The target was a DNA methylase N-4/N-6 domain-containing protein from Thermoprotei, and the sequence used may be just one domain of it. Its site consisted of an exposed β-strand, a helix beside it, and the largely hydrophobic face of the adjoining sheet, with charged residues around the rim.

Target sequence: MDQVAKEIYRVLKPGGYLGILIGDTRIHKHYVPISHHVLQILLRRGFILREEVVKIQHKMKTTREVWRKLRNRDFLLIYHEKLFILRKPKNIGEYKEYRYSSYINLNWRSDS

The starting design was a 63-residue minibinder: EKVYKKFAKRKKYEELTLEERLELVDFMDEAYDEQLKRRGKSGKPPIVILIFNDDDEPVVLVN

Modelled complex:
């Protein structure tokens, strides 16, 4: 993974988009959220999550659904992959504008 | 190790139609499935990465 991260930093320019398709796994009956770990690393670096596409392991390739919250209820029989589309902001102003789609402390009262 | 696959578009991601974005998703999905087959029974799950810079051709990497 570190070599892949180096490749990403080398070729991705500010304002560019990053797509990552990752499969999560189970170990010892528990879900191992590899995709979410990678996502958190990217969000901490200032990337903005533009889309999350859930690939369901069926013959149908239609994955237009965007979901971020319901995955923990679907762990019984469904194996799926995650496709994330992230944006590298052009500047700090763009990052601040879309900060809720990036890594933030959820300050519910940042106005105060 | 990386595998370069050219998606021959010189448009910004935001300028892609919905159809074109779905084609991009399918492209990554095909690369992922092909790597699963090549790695087969004993291989590690692949990770497919798309780099889409403005005014550059998109780059697909497979780890």
């Amino acid at each position: 993974m570190d070599q892949v991260a180096k490749e990403i930093y080398r070729v991705l320019k500010p304002g560019g988009y990053l797509g990552i398709l990752i499969g999560d796994t189970r170990i010892h009956k528990h879900y191992v959220p590899i995709s979410h770990h990678v996502l958190q690393i990217l969000l901490r670096r200032g990337f903005i999550l533009r889309e999350e596409v859930v690939k369901i392991q069926h013959k149908m390739k239609t994955t237009r659904e965007v979901w971020r919250k319901l995955r923990n209820r679907d762990f019984l029989l469904i194996y799926h992959e995650k496709l994330f589309i992230l944006r590298k902001p052009k500047n700090i102003g763009e990052y601040k504008e879309y900060r809720y789609s990036s890594y933030i402390n959820l300050n519910w009262r940042s106005d105060s | 190790e990386k595998v370069y696959k050219k998606f021959a578009k010189r448009k910004k991601y935001e300028e892609l139609t919905l159809e074109e974005r779905l084609e991009l998703v399918d492209f990554m999905d095909e690369a992922y499935d092909e790597q699963l087959k090549r790695r087969g029974k004993s291989g590690k799950p692949p990770i497919v990465i798309l780099i889409f810079n403005d005014d550059d051709e998109p780059v697909v990497l497979v780890n």

All structures here were computed, and every statement about binding is a prediction drawn from a modelled interface, not a measurement.

In the starting model, the binder's second strand paired with the target's exposed strand, with binder V48, A50's forerunner position L50, and F52 making backbone hydrogen bonds to target L21, G19 and Y17. The intervening binder residues, I47, I49 and I51, met hydrophobic side chains on and around the target helix. The binder's first helix lay across the sheet, presenting V25, M28, D29 and Y32. Each mutant was compared with the parent, meaning the best design up to that point.

D54→P, in the loop after the binder's second strand, improved predicted binding. The aspartate had only grazed target G15, whereas the proline rested against both G15 and G16. Glycines leave their backbone exposed, so a compact ring can approach closely, and proline may also have stiffened the loop. Although binder M28 lost its contact with target I20, this mutant became the parent.

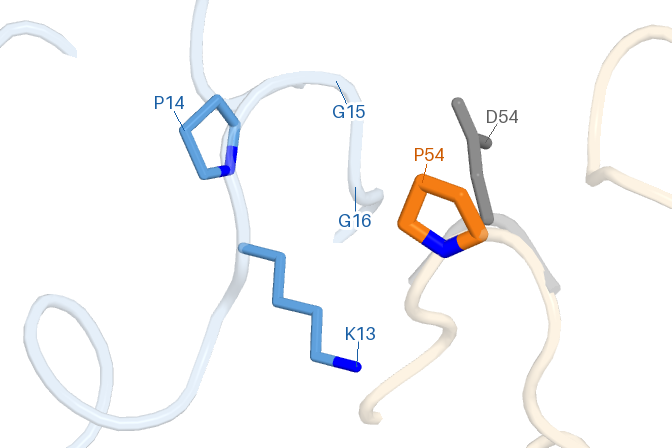
Close-up of D54→P near target K13, P14, G15 and G16, with the old side chain in gray, the new one in orange and the target's residues in blue. Dashes in these pictures mark polar contacts in a single prediction; the text follows the consensus of the predictions, so the two can differ.

P54→T, at the same loop position, reduced predicted binding. Threonine made only glancing contact with target K13 and G15, and the salt bridge from binder D56 to target K13 disappeared. New contacts from binder Y13 and R21 to target E51 did not compensate. Since neither aspartate nor threonine sat as closely against the glycines, proline's shape probably mattered, and it was retained.

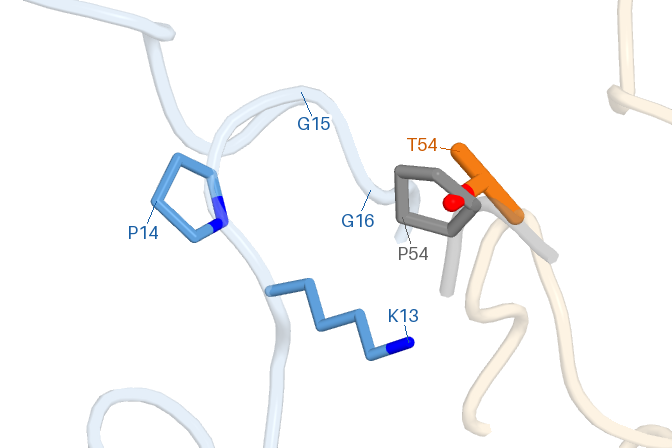
The P54→T substitution beside target K13, P14, G15 and G16.

Predicted binding fell with E14→N, in the loop before the binder's first helix. The glutamate had formed a salt bridge with target R87, while the shorter, neutral asparagine lay against target Y17 instead. Binder Y13 and R21 gained interactions with target E51, and binder L50 lost side-chain contact with target G19. Removing a negative charge near an arginine may have contributed to the decline.

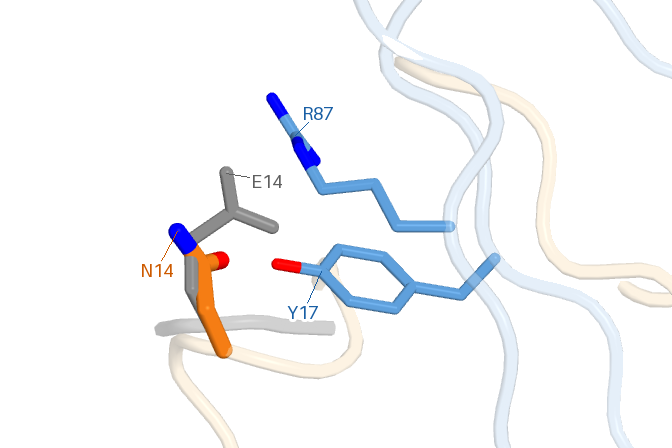
Binder position 14 in E14→N, with target Y17 and R87.

V25→I, on the binder's first helix, left predicted binding essentially unchanged. Both side chains touched target L83, so the extra carbon found no new partner. Elsewhere, target I20 regained contact with binder M28 and lost it with binder I49. The parent kept its valine.

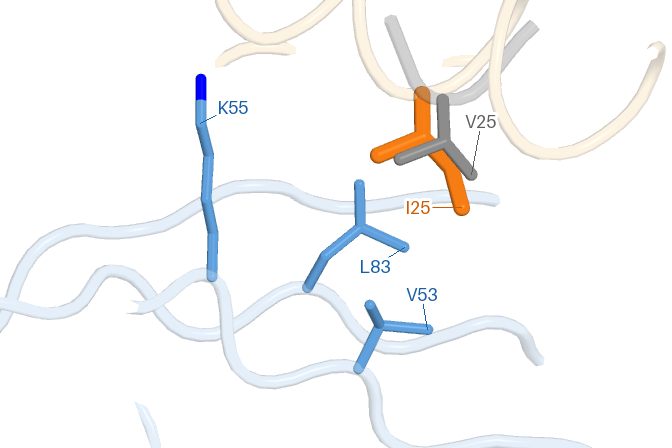
V25→I shown with target V53, K55 and L83.

With I49→F, in the pairing strand, predicted binding again stayed about the same. Isoleucine had contacted target I8 and I20, and phenylalanine kept both while also reaching V4. This hydrophobic patch apparently had room for an aromatic ring but offered little reward for it, and the substitution was not carried forward.

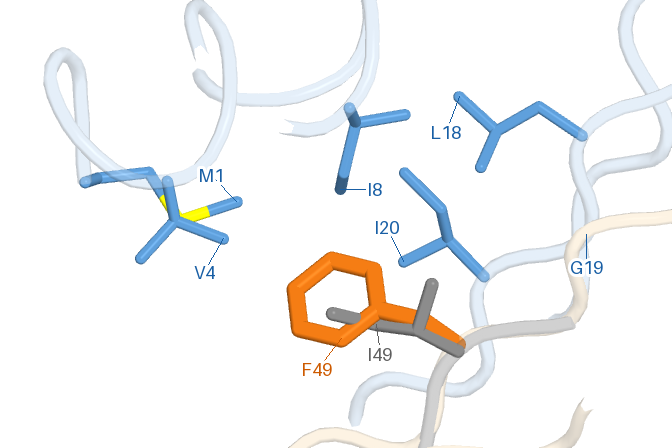
I49→F among target residues including V4, I8 and I20.

V25→W reduced predicted binding. Tryptophan kept the valine's contact with target L83 and extended to I85, and binder R21 no longer sat near the like-charged target R50. Both changes looked favorable, so the contacts did not explain the outcome. As isoleucine had been tolerated, one possibility was that the indole was too bulky for the helix to settle well on the sheet.

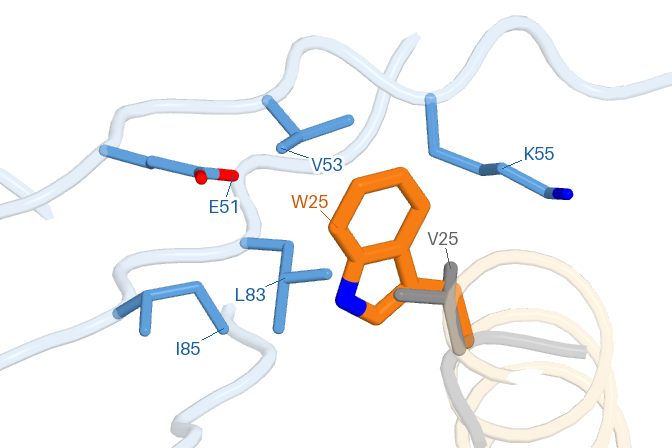
V25→W with target V53, L83 and I85 among the surrounding residues.

The substitution E14→Q also lowered predicted binding. Glutamine has nearly the shape of glutamate without the charge, and it exchanged the salt bridge to target R87 for a hydrogen bond and side-chain contact with target Y17. Binder Y13 gained a hydrogen bond to target E51 as well. Neither amide had matched the acid, so E14 stayed.

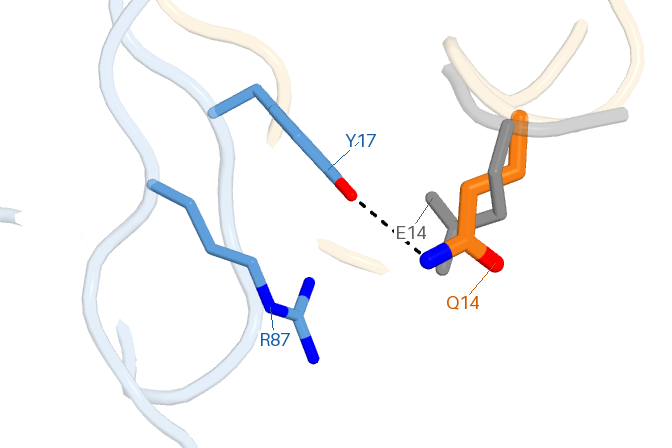
E14→Q alongside target Y17 and R87.

Predicted binding improved with D29→S, on the binder's first helix. In the parent, the aspartate lay against target K55 but also close to target E81, which carries the same charge. Serine kept the contact with K55 and hydrogen-bonded to it, and binder D33 also ceased to crowd E81. The likely benefit was relief of repulsion: where a lysine and a glutamate are neighbors, a small neutral side chain can engage one without opposing the other. This mutant became the parent, now carrying S29 and P54.

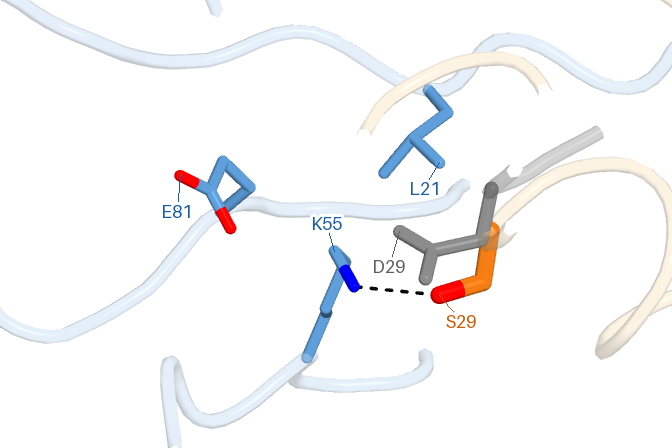
D29→S with target L21, K55 and E81.

L36→R, farther along that helix, made no appreciable difference to predicted binding. Neither leucine nor arginine had a persistent contact with the target, so the added charge had no evident partner. Leucine was retained.

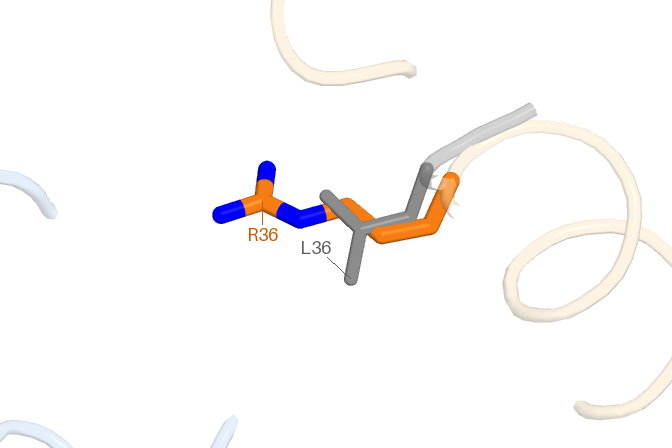
Close-up of L36→R, with no target residue near enough to be drawn.

L50→N, in the middle of the pairing strand, greatly reduced predicted binding. Leucine had made a backbone hydrogen bond to target G19 and laid its side chain over that residue. With asparagine, the binder could not be placed reliably, so no new contacts could be read. A polar amide may have been costly to bury here, and asparagine's low preference for β-strands could have added to the problem.

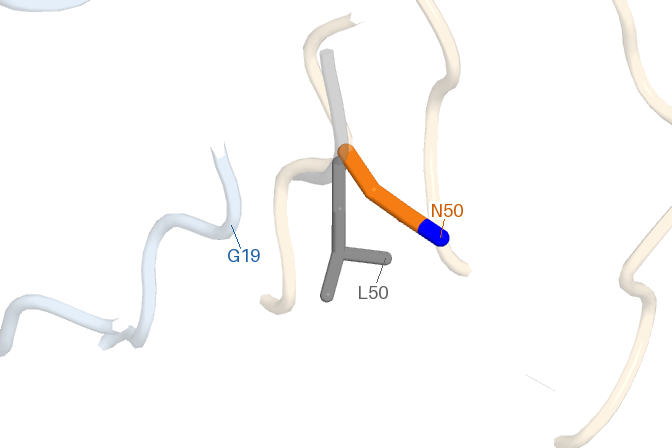
The L50→N substitution and target G19.

Predicted binding also dropped steeply with M28→D, and this mutant likewise gave no trustworthy model of the complex. The methionine had reached from the binder's helix to target G19 and L83, a nonpolar part of the sheet. Aspartate is shorter and charged, so it probably both left a gap and put a carboxylate where water was hard to reach. The parent stood.

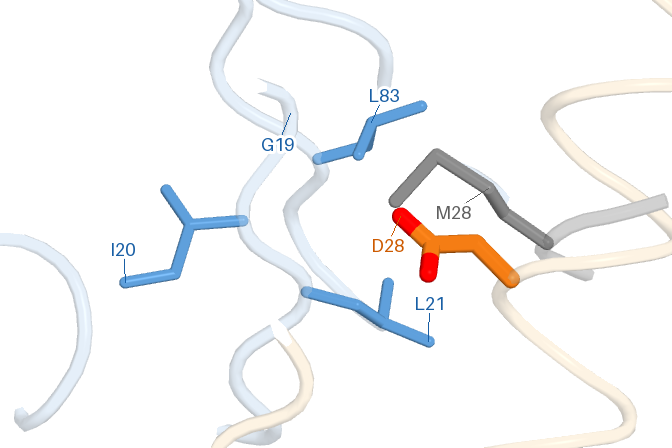
M28→D with target G19, I20, L21 and L83.

L50→A improved predicted binding. Alanine preserved the backbone hydrogen bond to target G19 while giving up leucine's side-chain contact. Around it, binder M28 gained contacts with target I20 and L21, and binder V25 reached target V53, although the E14 salt bridge to target R87 and the P54 contact with target G16 were lost. A smaller side chain seemed to let the helix fit the sheet more closely. Taken with the asparagine result, this suggested that position 50 was best both small and nonpolar. A50 joined S29 and P54 in the new parent.

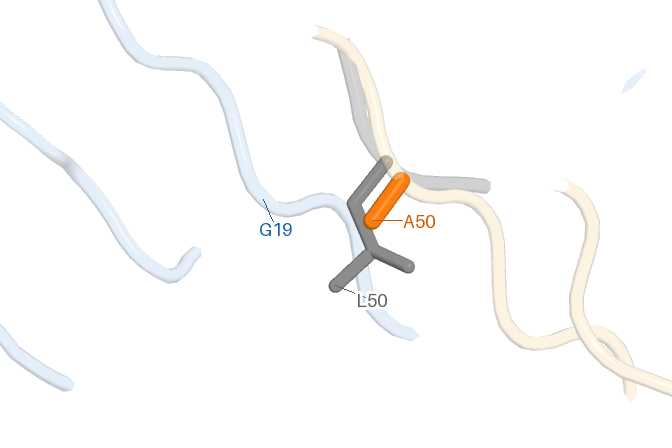
L50→A opposite target G19.

N53→Q, just past the end of the pairing strand, caused a large reduction in predicted binding. Asparagine had hydrogen-bonded to the backbone of target V11 and K13 and nestled against L12 and K13. Glutamine kept the hydrogen bonds but lost the close contact with K13, while binder P54 came against target K13 and G16. The longer side chain may have displaced the loop, though these modest changes did not fully account for so large a loss.

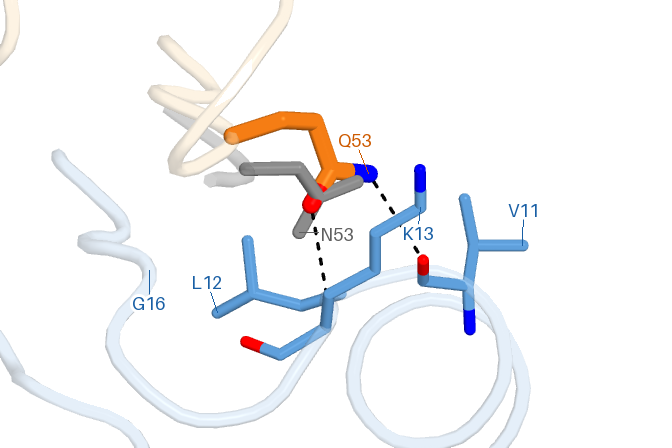
N53→Q near target V11, L12, K13 and G16.

V60→F, in the binder's third strand, sharply reduced predicted binding. Neither residue made lasting contact with the target. Binder M28 lost target I20, yet binder E14 regained its interactions with target Y17 and R87, so the contacts offered no clear explanation. The larger ring may have disturbed the binder's own packing.

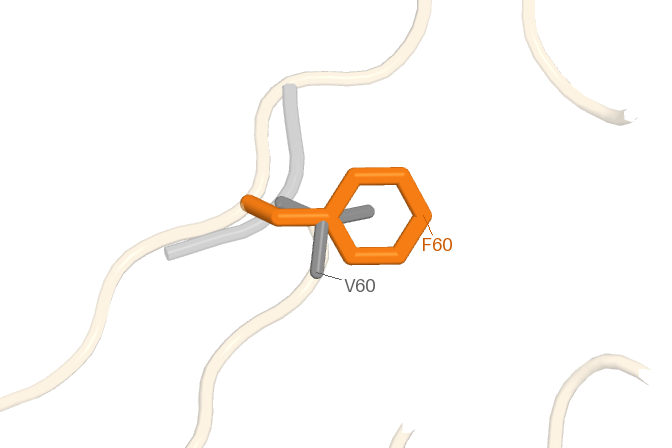
Close-up of V60→F, where no target residue lies close enough to be shown.

For Y32→M, on the binder's first helix, predicted binding was much reduced. Tyrosine had spanned target L21 and E81, whereas methionine touched L21 and I22, and binder D33 again came close to the negative charge of E81. A ring with a polar tip plausibly suited this boundary between hydrophobic and charged surface better than a flexible, nonpolar chain. Tyrosine remained.

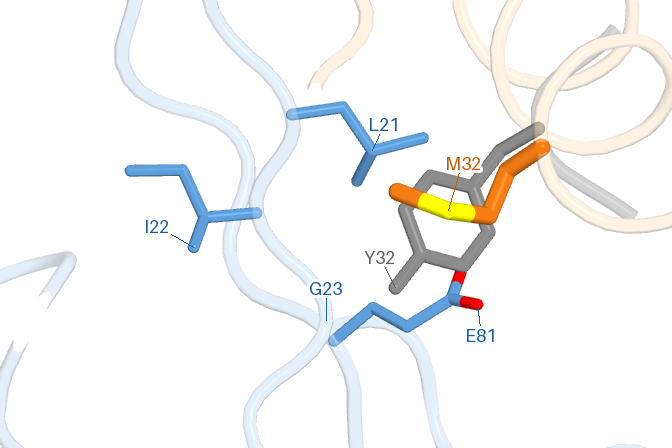
Y32→M with target L21, I22, G23 and E81.

E14→Q, made this time in the parent carrying S29, A50 and P54, reduced predicted binding by a wide margin. Here the glutamate only brushed target Y17, and glutamine only brushed Y17 and R87. There was no salt bridge to lose, so that bridge could not be the whole reason glutamate was consistently preferred. Longer-range attraction or a role within the binder was possible, but the contacts did not settle it.

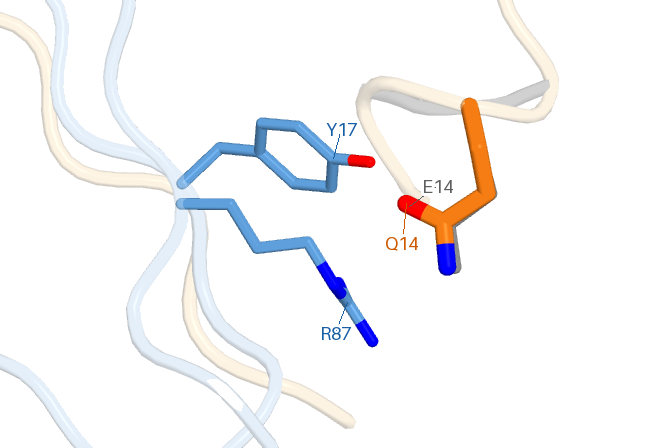
E14→Q in the A50-containing parent, with target Y17 and R87.

I47→F, at the start of the pairing strand, left predicted binding about where it was. Isoleucine had contacted target M1 and I20, and phenylalanine met V4 and I22 instead. One set of hydrophobic contacts apparently replaced another of similar value, and the parent kept isoleucine.

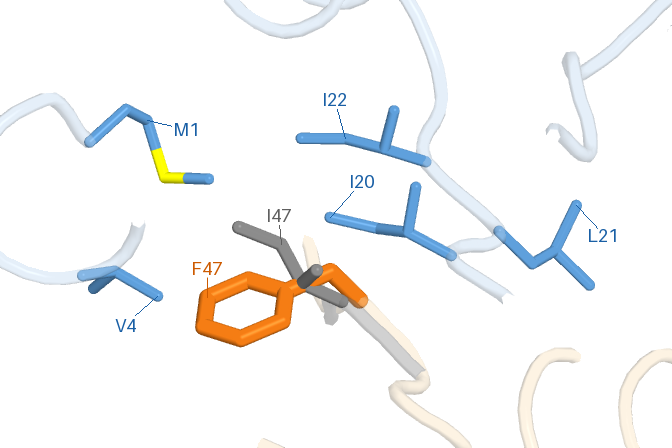
I47→F among target M1, V4, I20, L21 and I22.

N53→D reduced predicted binding. Aspartate still touched target K13 but lost the contact with L12 and the hydrogen bonds to the V11 and K13 backbone, while the salt bridge to K13 passed from binder D56 to D55. Aspartate matches asparagine in length but cannot donate hydrogen bonds to backbone carbonyls. Together with the glutamine mutant, this implied that the position needed both an amide and the shorter reach.

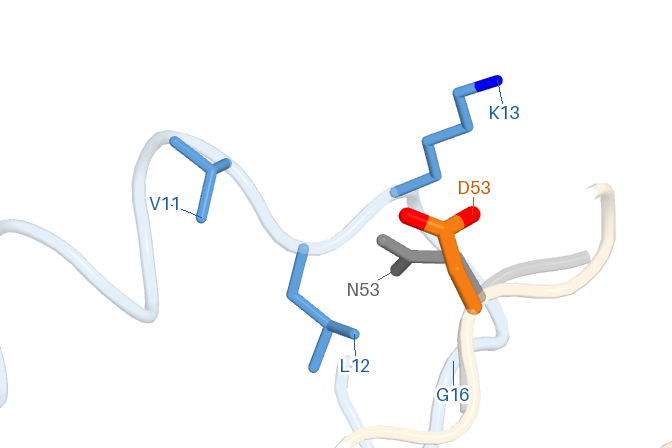
N53→D near target V11, L12, K13 and G16.

The best design overall carried D29→S/L50→A/D54→P. Its predicted binding was greatly improved over the starting design, and its interface was modelled with confidence.

Final sequence: EKVYKKFAKRKKYEELTLEERLELVDFMSEAYDEQLKRRGKSGKPPIVIAIFNPDDEPVVLVN

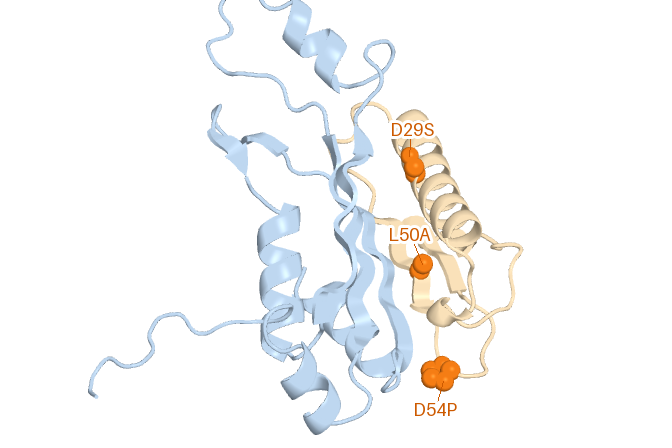
The whole final complex, with the target in pale blue, the binder in pale orange and the side chains that differ from the start as orange spheres.

For this target, the predictions favored a binder strand paired through positions 48, 50 and 52 with target L21, G19 and Y17. Position 50 did best with a small nonpolar side chain, while 47 and 49 accepted either isoleucine or phenylalanine. In the following loop, the preference was for asparagine at 53, bonding to the target backbone, and proline at 54, beside target G15. On the binder's helix, the models favored a modest aliphatic residue at 25, hydrophobic methionine at 28, neutral serine at 29 and tyrosine at 32. Glutamate was preferred at 14, for reasons that remained uncertain. The predictions argued against polar or charged groups over target G19, an acid at 29 close to target E81, a longer or charged replacement for N53, and bulky aromatics at 25 or 60.